Minibinder design against a Treponema methyltransferase

The target was a class I SAM-dependent methyltransferase from Treponema sp., or possibly one domain of it.

Target sequence: MDKIAKINSYYEKNFKELEKLHDALSKAAKSNINADNYKILGWESRQAQYARFAAFAKNVDLNGKAVLDVGCGLGDLFHFLTSGLGLSVNYVGIDISERMIETAKGQLEILRENGLKLPAENKSTVRFLTADVFADDFVNALDFSALEESSAGFDWIYASGIFNLNLGNNFEFLKKAFVRFMELGKSGFVCSMLNERSSDKESPYFYYNPKQVCSFAKDAGAKSVRIIDDYLENDFTVFAEK

Starting binder sequence: MTELEKLEKLLKKVQKAVTKQTAKHMKFLAQVFMNGQQNDPKAAKKLEKMEKKIEKLKDIRDLLKEIIEELEEE

Here is the predicted structure of the unmutated complex.
């Protein structure tokens, strides 16, 4: 009890002395539950993620646009574009993992409850859905009628990571995806993939030849196809425009 | 106000601080990559300081949660 009152007094008087507060709280708590997991977990993964997101944002005008993020995971692209860059986007993130979608929604709610606010002039919207982009009813499941006041459909389809696992039929999957993305994206699509040039290939993954991927995008109906491959050795990004 | 209520109010303040500092970090990190500064030693040092502050705030948050939970069990 004396320890708790002392801790509260230190925090109220001197929030800037975080090390003293941390030491006092550690002595008051008898638990080991938190020490090992607050290290810089995901720092290198965050850098790679932001390198991919920056490649997207540098090469496409996204302000005021509708974006479908296929395989969105925790929705980090939404936060990068809005809180990070200050863009206004109509964002829909989809993933086949219900757990990822539930976590993405929960994290967004926690951030908003704890004071994360976009400026009033930012007109972003966000939805997270457990969905399969290839499902016959996918477009109907999106329920664009609830978003009537925004533009119908998506300007850009983004996908990062959904092509990484070796499926045994990766080229067939990629071709189907590109056709589907050309159907869904009014301006086109942007995808990041593992580059065949990578020196550190790992067994469960599939690595792509950028020139071959350009051919698949052109076959899917893209009028302009660009490759950006200068941000990570093991990655490239294909930009397919209508 | 009870001691428990004071600690819960403190926890809310710390949670808001975690959110604020995380948003600042995301904004700066995004700008680093948009400006091609990912290899700049000054940017790396600033990121490290921001991350250490966030880590300390998260640890404080988690310790406060543990203490509050212990008090509620009494």
């Amino acid at each position: 009890m004396d320890k708790i009152a002392k801790i509260n007094s230190y925090y109220e008087k001197n929030f800037k002395e975080l090390e003293k507060l941390h030491d006092a709280l550690s002595k008051a708590a008898k638990s080991n539950i938190n020490a090992d997991n607050y290290k810089i977990l995901g720092w290198e993964s965050r850098q790679a993620q932001y390198a991919r997101f920056a490649a997207f944002a540098k090469n496409v005008d996204l302000n005021g646009k509708a974006v479908l993020d296929v395989g969105c995971g925790l929705g980090d692209l939404f936060h990068f574009l809005t809180s990070g860059l200050g863009l206004s986007v109509n964002y829909v993130g989809i993933d086949i993992s219900e757990r990822m979608i539930e976590t993405a929604k929960g994290q967004l709610e926690i951030l908003r409850e704890n004071g994360l606010k976009l400026p009033a002039e930012n007109k972003s919207t966000v939805r997270f859905l457990t969905a399969d982009v290839f499902a016959d009813d996918f477009v109907n499941a999106l329920d664009f009628s609830a978003l009537e006041e925004s533009s119908a459909g998506f300007d850009w389809i983004y996908a990062s990571g959904i092509f990484n696992l070796n499926l045994g039929n990766n080229f067939e999957f990629l071709k189907k995806a590109f056709v589907r993305f050309m159907e869904l994206g009014k301006s086109g699509f942007v995808c990041s993939m593992l580059n065949e040039r990578s020196s550190d290939k790992e067994s469960p993954y599939f690595y792509y030849n950028p020139k071959q991927v350009c051919s698949f995008a052109k076959d899917a109906g893209a009028k302009s196809v660009r490759i950006i491959d200068d941000y990570l050795e093991n990655d490239f990004t294909v930009f397919a425009e209508k | 106000m009870t001691e428990l209520e004071k600690l819960e109010k403190l926890l809310k303040k710390v949670q808001k601080a975690v959110t604020k500092q995380t948003a600042k970090h995301m904004k700066f990190l995004a700008q680093v990559f948009m400006n091609g500064q990912q290899n700049d030693p000054k940017a790396a040092k600033k990121l490290e300081k921001m991350e250490k502050k966030i880590e300390k705030l998260k640890d404080i948050r988690d310790l406060l949660k543990e203490i509050i939970e212990e008090l509620e069990e009494e």

All structures and effects on binding were predicted computationally rather than measured.

1. The first trial swapped L63→K in the binder's second helix and scored level with the parent sequence. Lysine kept leucine's contacts with target L25 and S26 and also reached target A29, its long carbon chain presumably standing in for the hydrophobic side chain. The swap was not kept.

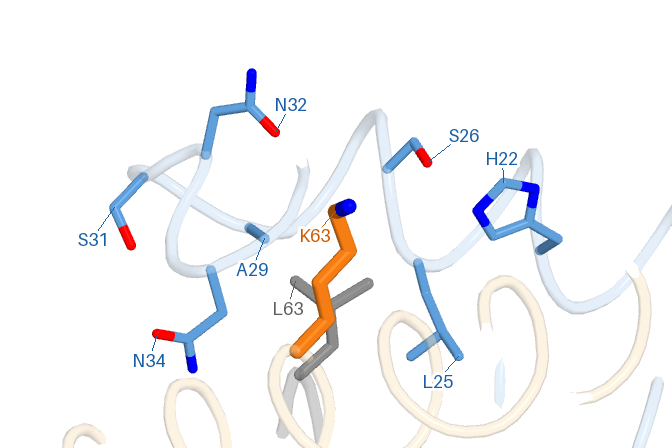
L63→K near target L25, S26 and A29, with the old side chain gray, the new one orange and target residues blue. The close-ups each come from a single predicted structure, whose polar contacts are dashed; the discussion ignores those that don't recur across predictions.

2. H25→R, F33→W and E66→F together were predicted to impair binding. Binder H25 had only grazed target W43, whereas arginine sat against target R46, a likely source of charge repulsion. Tryptophan kept the contacts of F33 and added a hydrogen bond to target Q47, while F66 found no stable partner. The binder also shifted, and no single swap could be blamed.

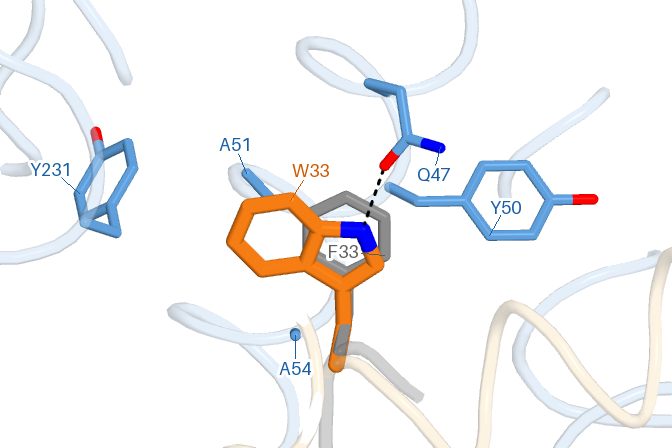
F33→W beside target Q47, Y50, A51 and A54.

3. F33→Y, in the first helix, scored far above the parent sequence and replaced it. Like phenylalanine, tyrosine lay against target Q47, Y50 and A51, with a backbone hydrogen bond to target K58. Its hydroxyl made no evident new bond, so the local contacts did not explain the gain. Better seating of both helices may have contributed: binder L29 now touched target Q47, binder E51 hydrogen-bonded to that same residue, and binder I54 met target W43.

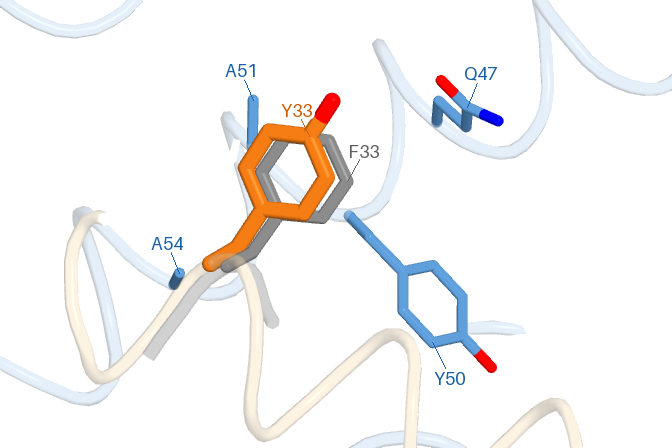
F33→Y beside target Q47, Y50, A51 and A54.

4. With K13→F, L29→I and E66→Q, predicted binding was essentially unchanged. F13 kept contact with target F15 but lost target Y11. I29 stayed on target Y50, trading target Q47 for F80, and Q66 still hydrogen-bonded to target S31. The swaps were not carried forward.

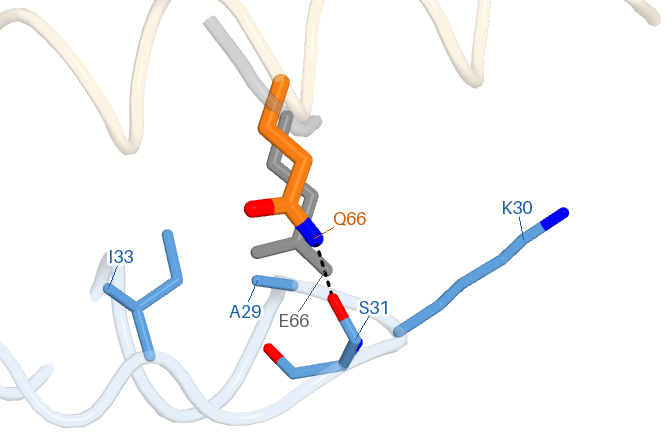
E66→Q near target A29, K30, S31 and I33.

5. A17→Q, K27→R and E51→D scored far below the parent sequence. No reliable complex was predicted, leaving only the old contacts to interpret. Binder A17 had touched target F15, binder K27 had touched target S83, and binder E51 had hydrogen-bonded to target Y38 and Q47 while resting on W43. Aspartate, a carbon shorter, may not have reached those partners, though the other swaps could also have been responsible.

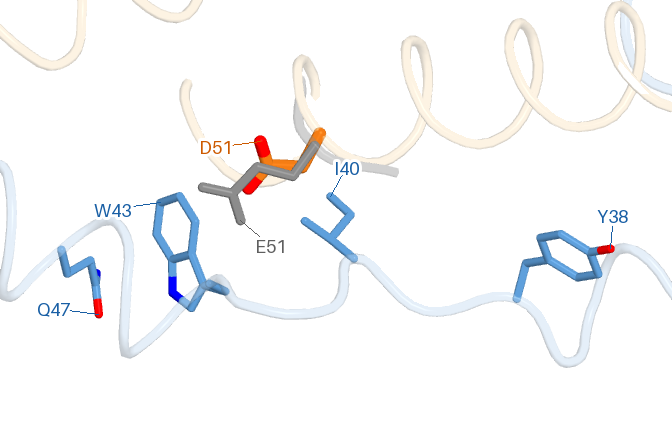
E51→D with target Y38, I40, W43 and Q47.

6. The pair K13→R and E55→R was predicted to impair binding severely. R13 hydrogen-bonded to target Y11 but lost target F15. Binder E55 had lain against target W43 and hydrogen-bonded to it, whereas arginine contacted target Y38 and I40 instead. Binder E51 also lost its bond to target Q47. Reversing the charge at 55 plausibly disrupted this polar patch, although that swap was not tested alone.

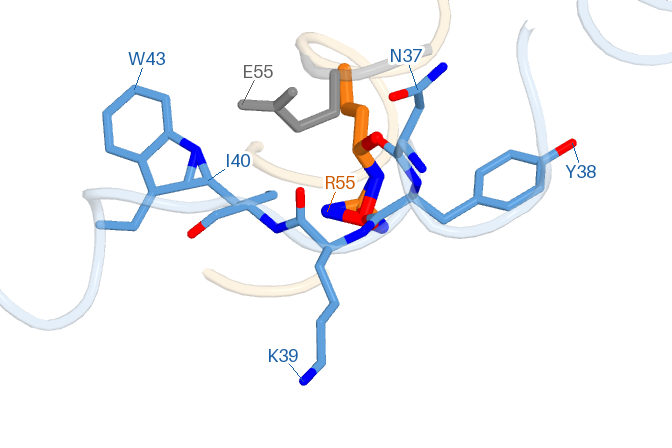
E55→R among target Y38, K39, I40 and W43.

7. V14→I, K27→L and D59→L fell far below the parent sequence in score. Binder V14 had contacted target F15, binder K27 had contacted target S83, and binder D59 had only skirted target H22 and I33 to A35. The model could not place the new binder reliably, so the cause remained unclear.

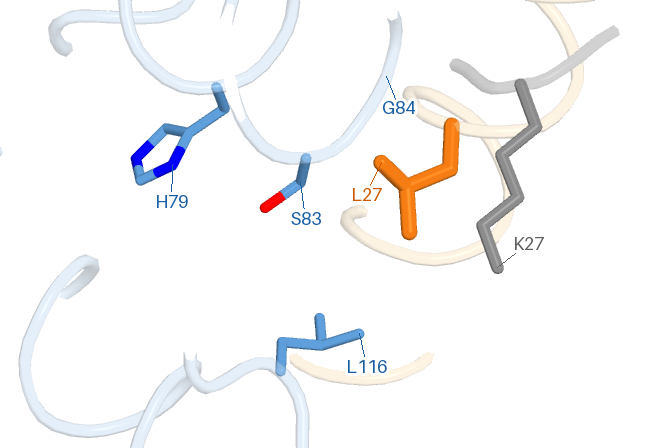
K27→L near target H79, S83, G84 and L116.

8. Combining K13→R, K53→Q and E70→D was predicted to impair binding greatly. R13 kept target Y11 and F15 and added hydrogen bonds to the nearby target backbone. Q53 largely withdrew from target L18, which lysine had lain against, while D70 kept glutamate's contact with target K30. The contacts poorly explained so large a drop, though K13→R was shared with trial 6.

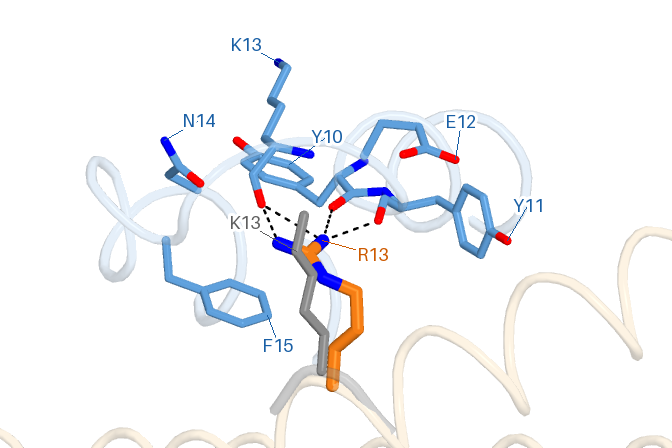
K13→R beside target Y10, Y11, K13 and F15.

9. L57→G, in the second helix, scored below the parent sequence. Leucine had rested against target L18, and glycine made no lasting contact. Binder L7 and V14 also lost target N8 and F15, respectively. The likely costs were the missing hydrophobic contact and glycine's tendency to loosen a helix.

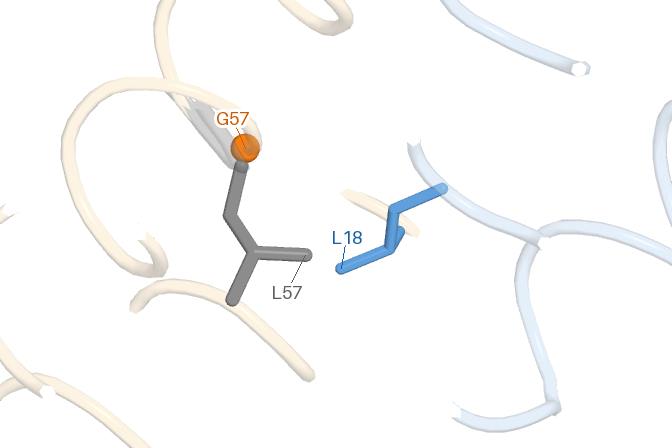
L57→G opposite target L18.

10. For K16→F with E51→D, the model predicted greatly impaired binding. It found no dependable placement for the binder. Binder K16 had contacted target N114, and binder E51 had bridged target Y38 and Q47. Since trial 5 shared E51→D and ended the same way, the shortened acid was the leading suspect, though never isolated.

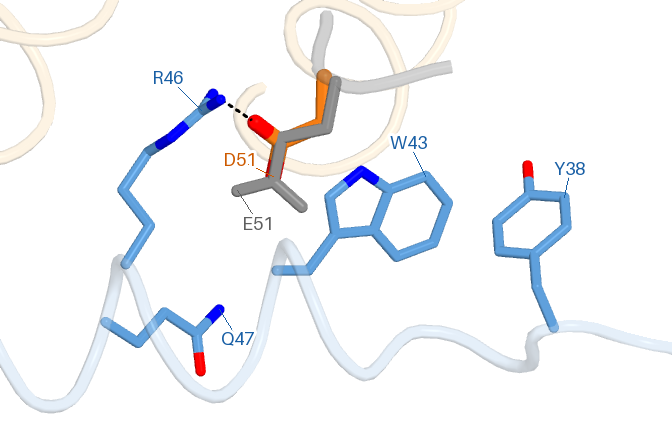
E51→D with target Y38, W43, R46 and Q47.

11. L29→Q, L47→P and L63→I together scored below the parent sequence. Q29 kept target Y50 but lost target Q47, and I63 kept target L25 and S26 but lost target I33. Binder L47 had been marginal to the interface, yet proline there could have distorted the second helix, consistent with the binder's shifted position.

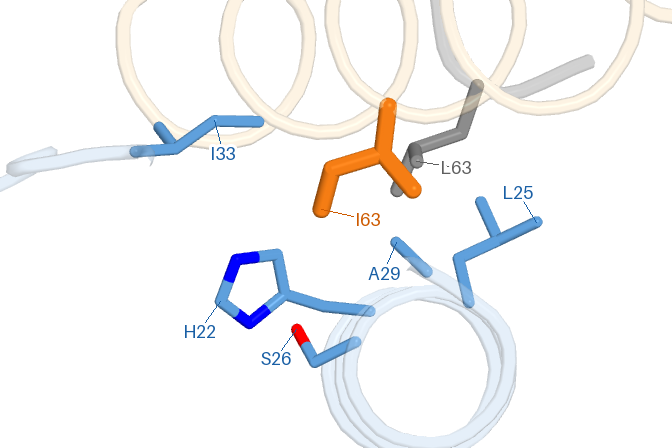
L63→I near target H22, L25, S26, A29 and I33.

12. Q15→M and M26→L, both in the first helix, were predicted to improve binding. M15 settled against target N114, which glutamine had only brushed. Binder M26 had contacted target H79, whereas leucine also reached target F80 and G84, and binder L29 gained target F80 too. Fuller nonpolar packing probably helped, though neither swap could be credited alone. This became the parent sequence.

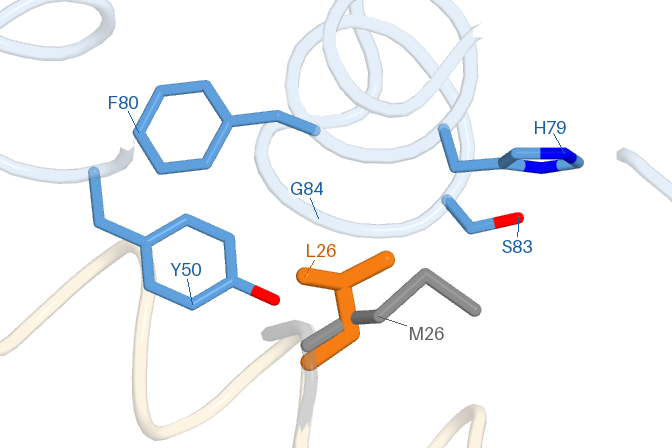
M26→L among target Y50, H79, F80, S83 and G84.

13. L63→I alone scored about the same as the parent sequence. Leucine had touched target L25, S26 and I33, while isoleucine held no consistent contact in this model. As in trial 1, position 63 appeared tolerant. The swap was not kept here.

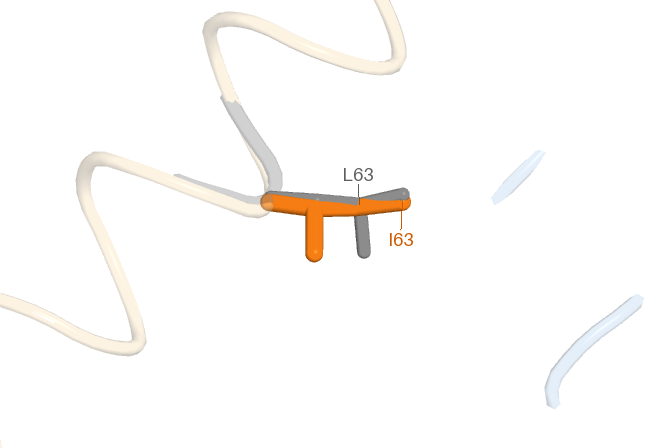
L63→I with the old binder overlaid on the new pose and no target residue close enough to draw.

14. Swapping L26→T and I60→Y was predicted to impair binding. Threonine gave up target H79, F80 and G84 for S83. Tyrosine kept target L18 and H22 but lost L21 and L25, and the binder moved. Both swaps replaced aliphatic side chains with more polar ones of different shape, so either may have spoiled the fit.

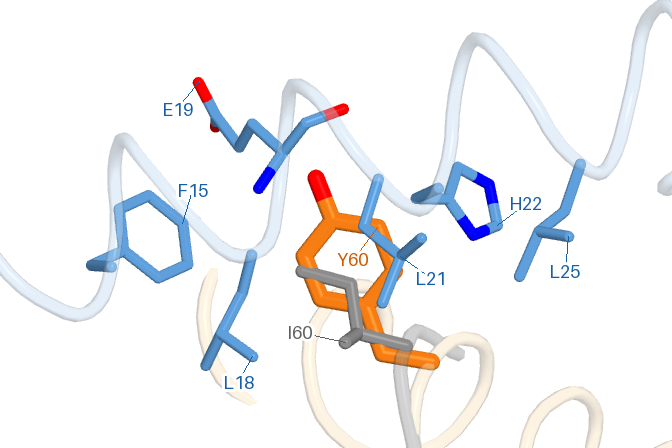
I60→Y among target L18, L21, H22 and L25.

15. L29→Q, D59→N and E66→D scored far below the parent sequence. Q29 kept target Y50 but lost target F80, N59 remained peripheral near target H22, and the shorter D66 lost glutamate's hydrogen bond to target S31. Glutamine at 29 had also accompanied a drop in trial 11, hinting that a polar side chain suited this aromatic patch poorly.

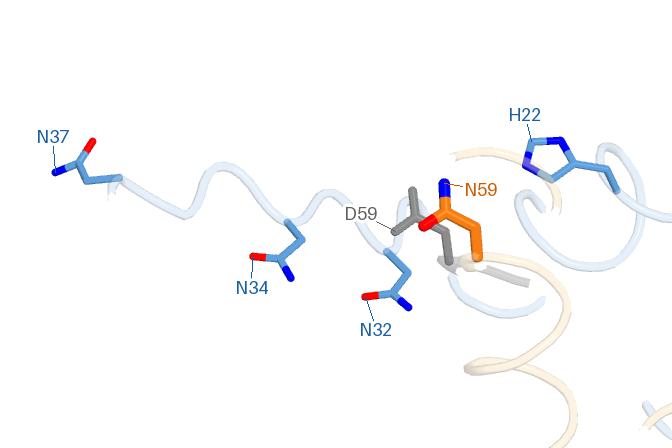
D59→N near target H22, N32, N34 and N37.

16. L29→A, L63→I and E74→Q scored above the parent sequence and were carried forward. A29 kept target Y50 but lost target F80, while binder H25 and L26 now reached target Y50, perhaps because alanine left room. I63 contacted target L25 and S26, and the binder's last residue, 74, stayed unengaged. Binder D59 gained a salt bridge to target K39, although binder Y33 lost its backbone bond to target K58. L63→I had been neutral alone, pointing toward the other swaps or the combination.

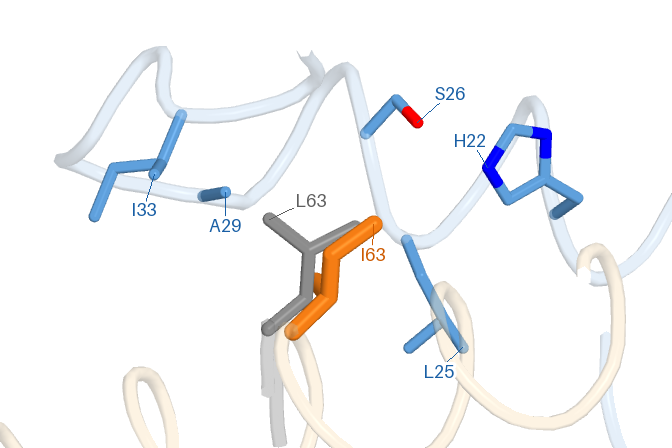
L63→I beside target L25, S26, A29 and I33.

17. K13→S, N35→M and L57→D were predicted to impair binding, and the parent sequence stood. Binder positions 13 and 35 had little or no target contact before or after. D57 lost leucine's contact with target L18, echoing trial 9, and the salt bridge from binder K56 to target E19 disappeared. A charged group was probably a poor match for that leucine.

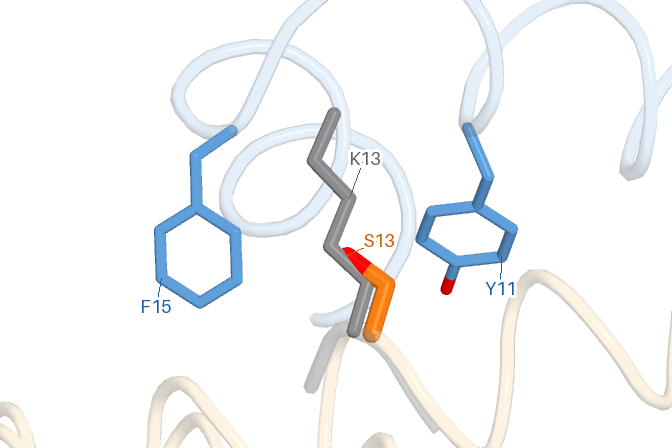
K13→S near target Y11 and F15.

The best design came from trial 16 and scored far above the start, with a confidently predicted interface. It carried Q15→M, M26→L, L29→A, F33→Y, L63→I and E74→Q.

Final binder sequence: MTELEKLEKLLKKVMKAVTKQTAKHLKFAAQVYMNGQQNDPKAAKKLEKMEKKIEKLKDIRDILKEIIEELEEQ

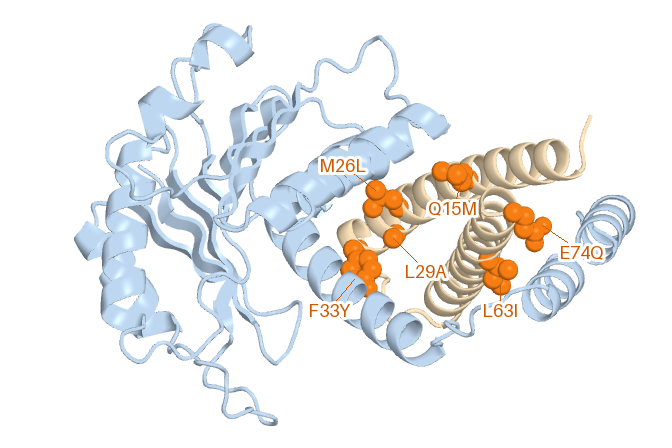
The final complex, with the target pale blue, the binder pale orange and the side chains changed from the start as orange spheres.

On the binder's first helix, the predictions favored tyrosine at 33 against target Q47, Y50 and A51, the clearest single gain. They also favored, as parts of combinations, leucine at 26 against target H79 and F80, a nonpolar residue such as alanine at 29 against target Y50, and methionine at 15 beside target N114.

On the second helix, they favored aliphatic residues at 57 and 60 against target L18, L21 and L25, and glutamates at 51 and 55 around target W43. Position 63 was tolerant, and 66 appeared to need a polar side chain long enough to reach target S31.

The clearest thing to avoid was stripping the hydrophobic side chain from binder position 57. On weaker evidence from combined swaps, the predictions also disfavored aspartate at 51, arginine at 13 or 55, glutamine at 29, replacing lysine at 27, and proline within a helix.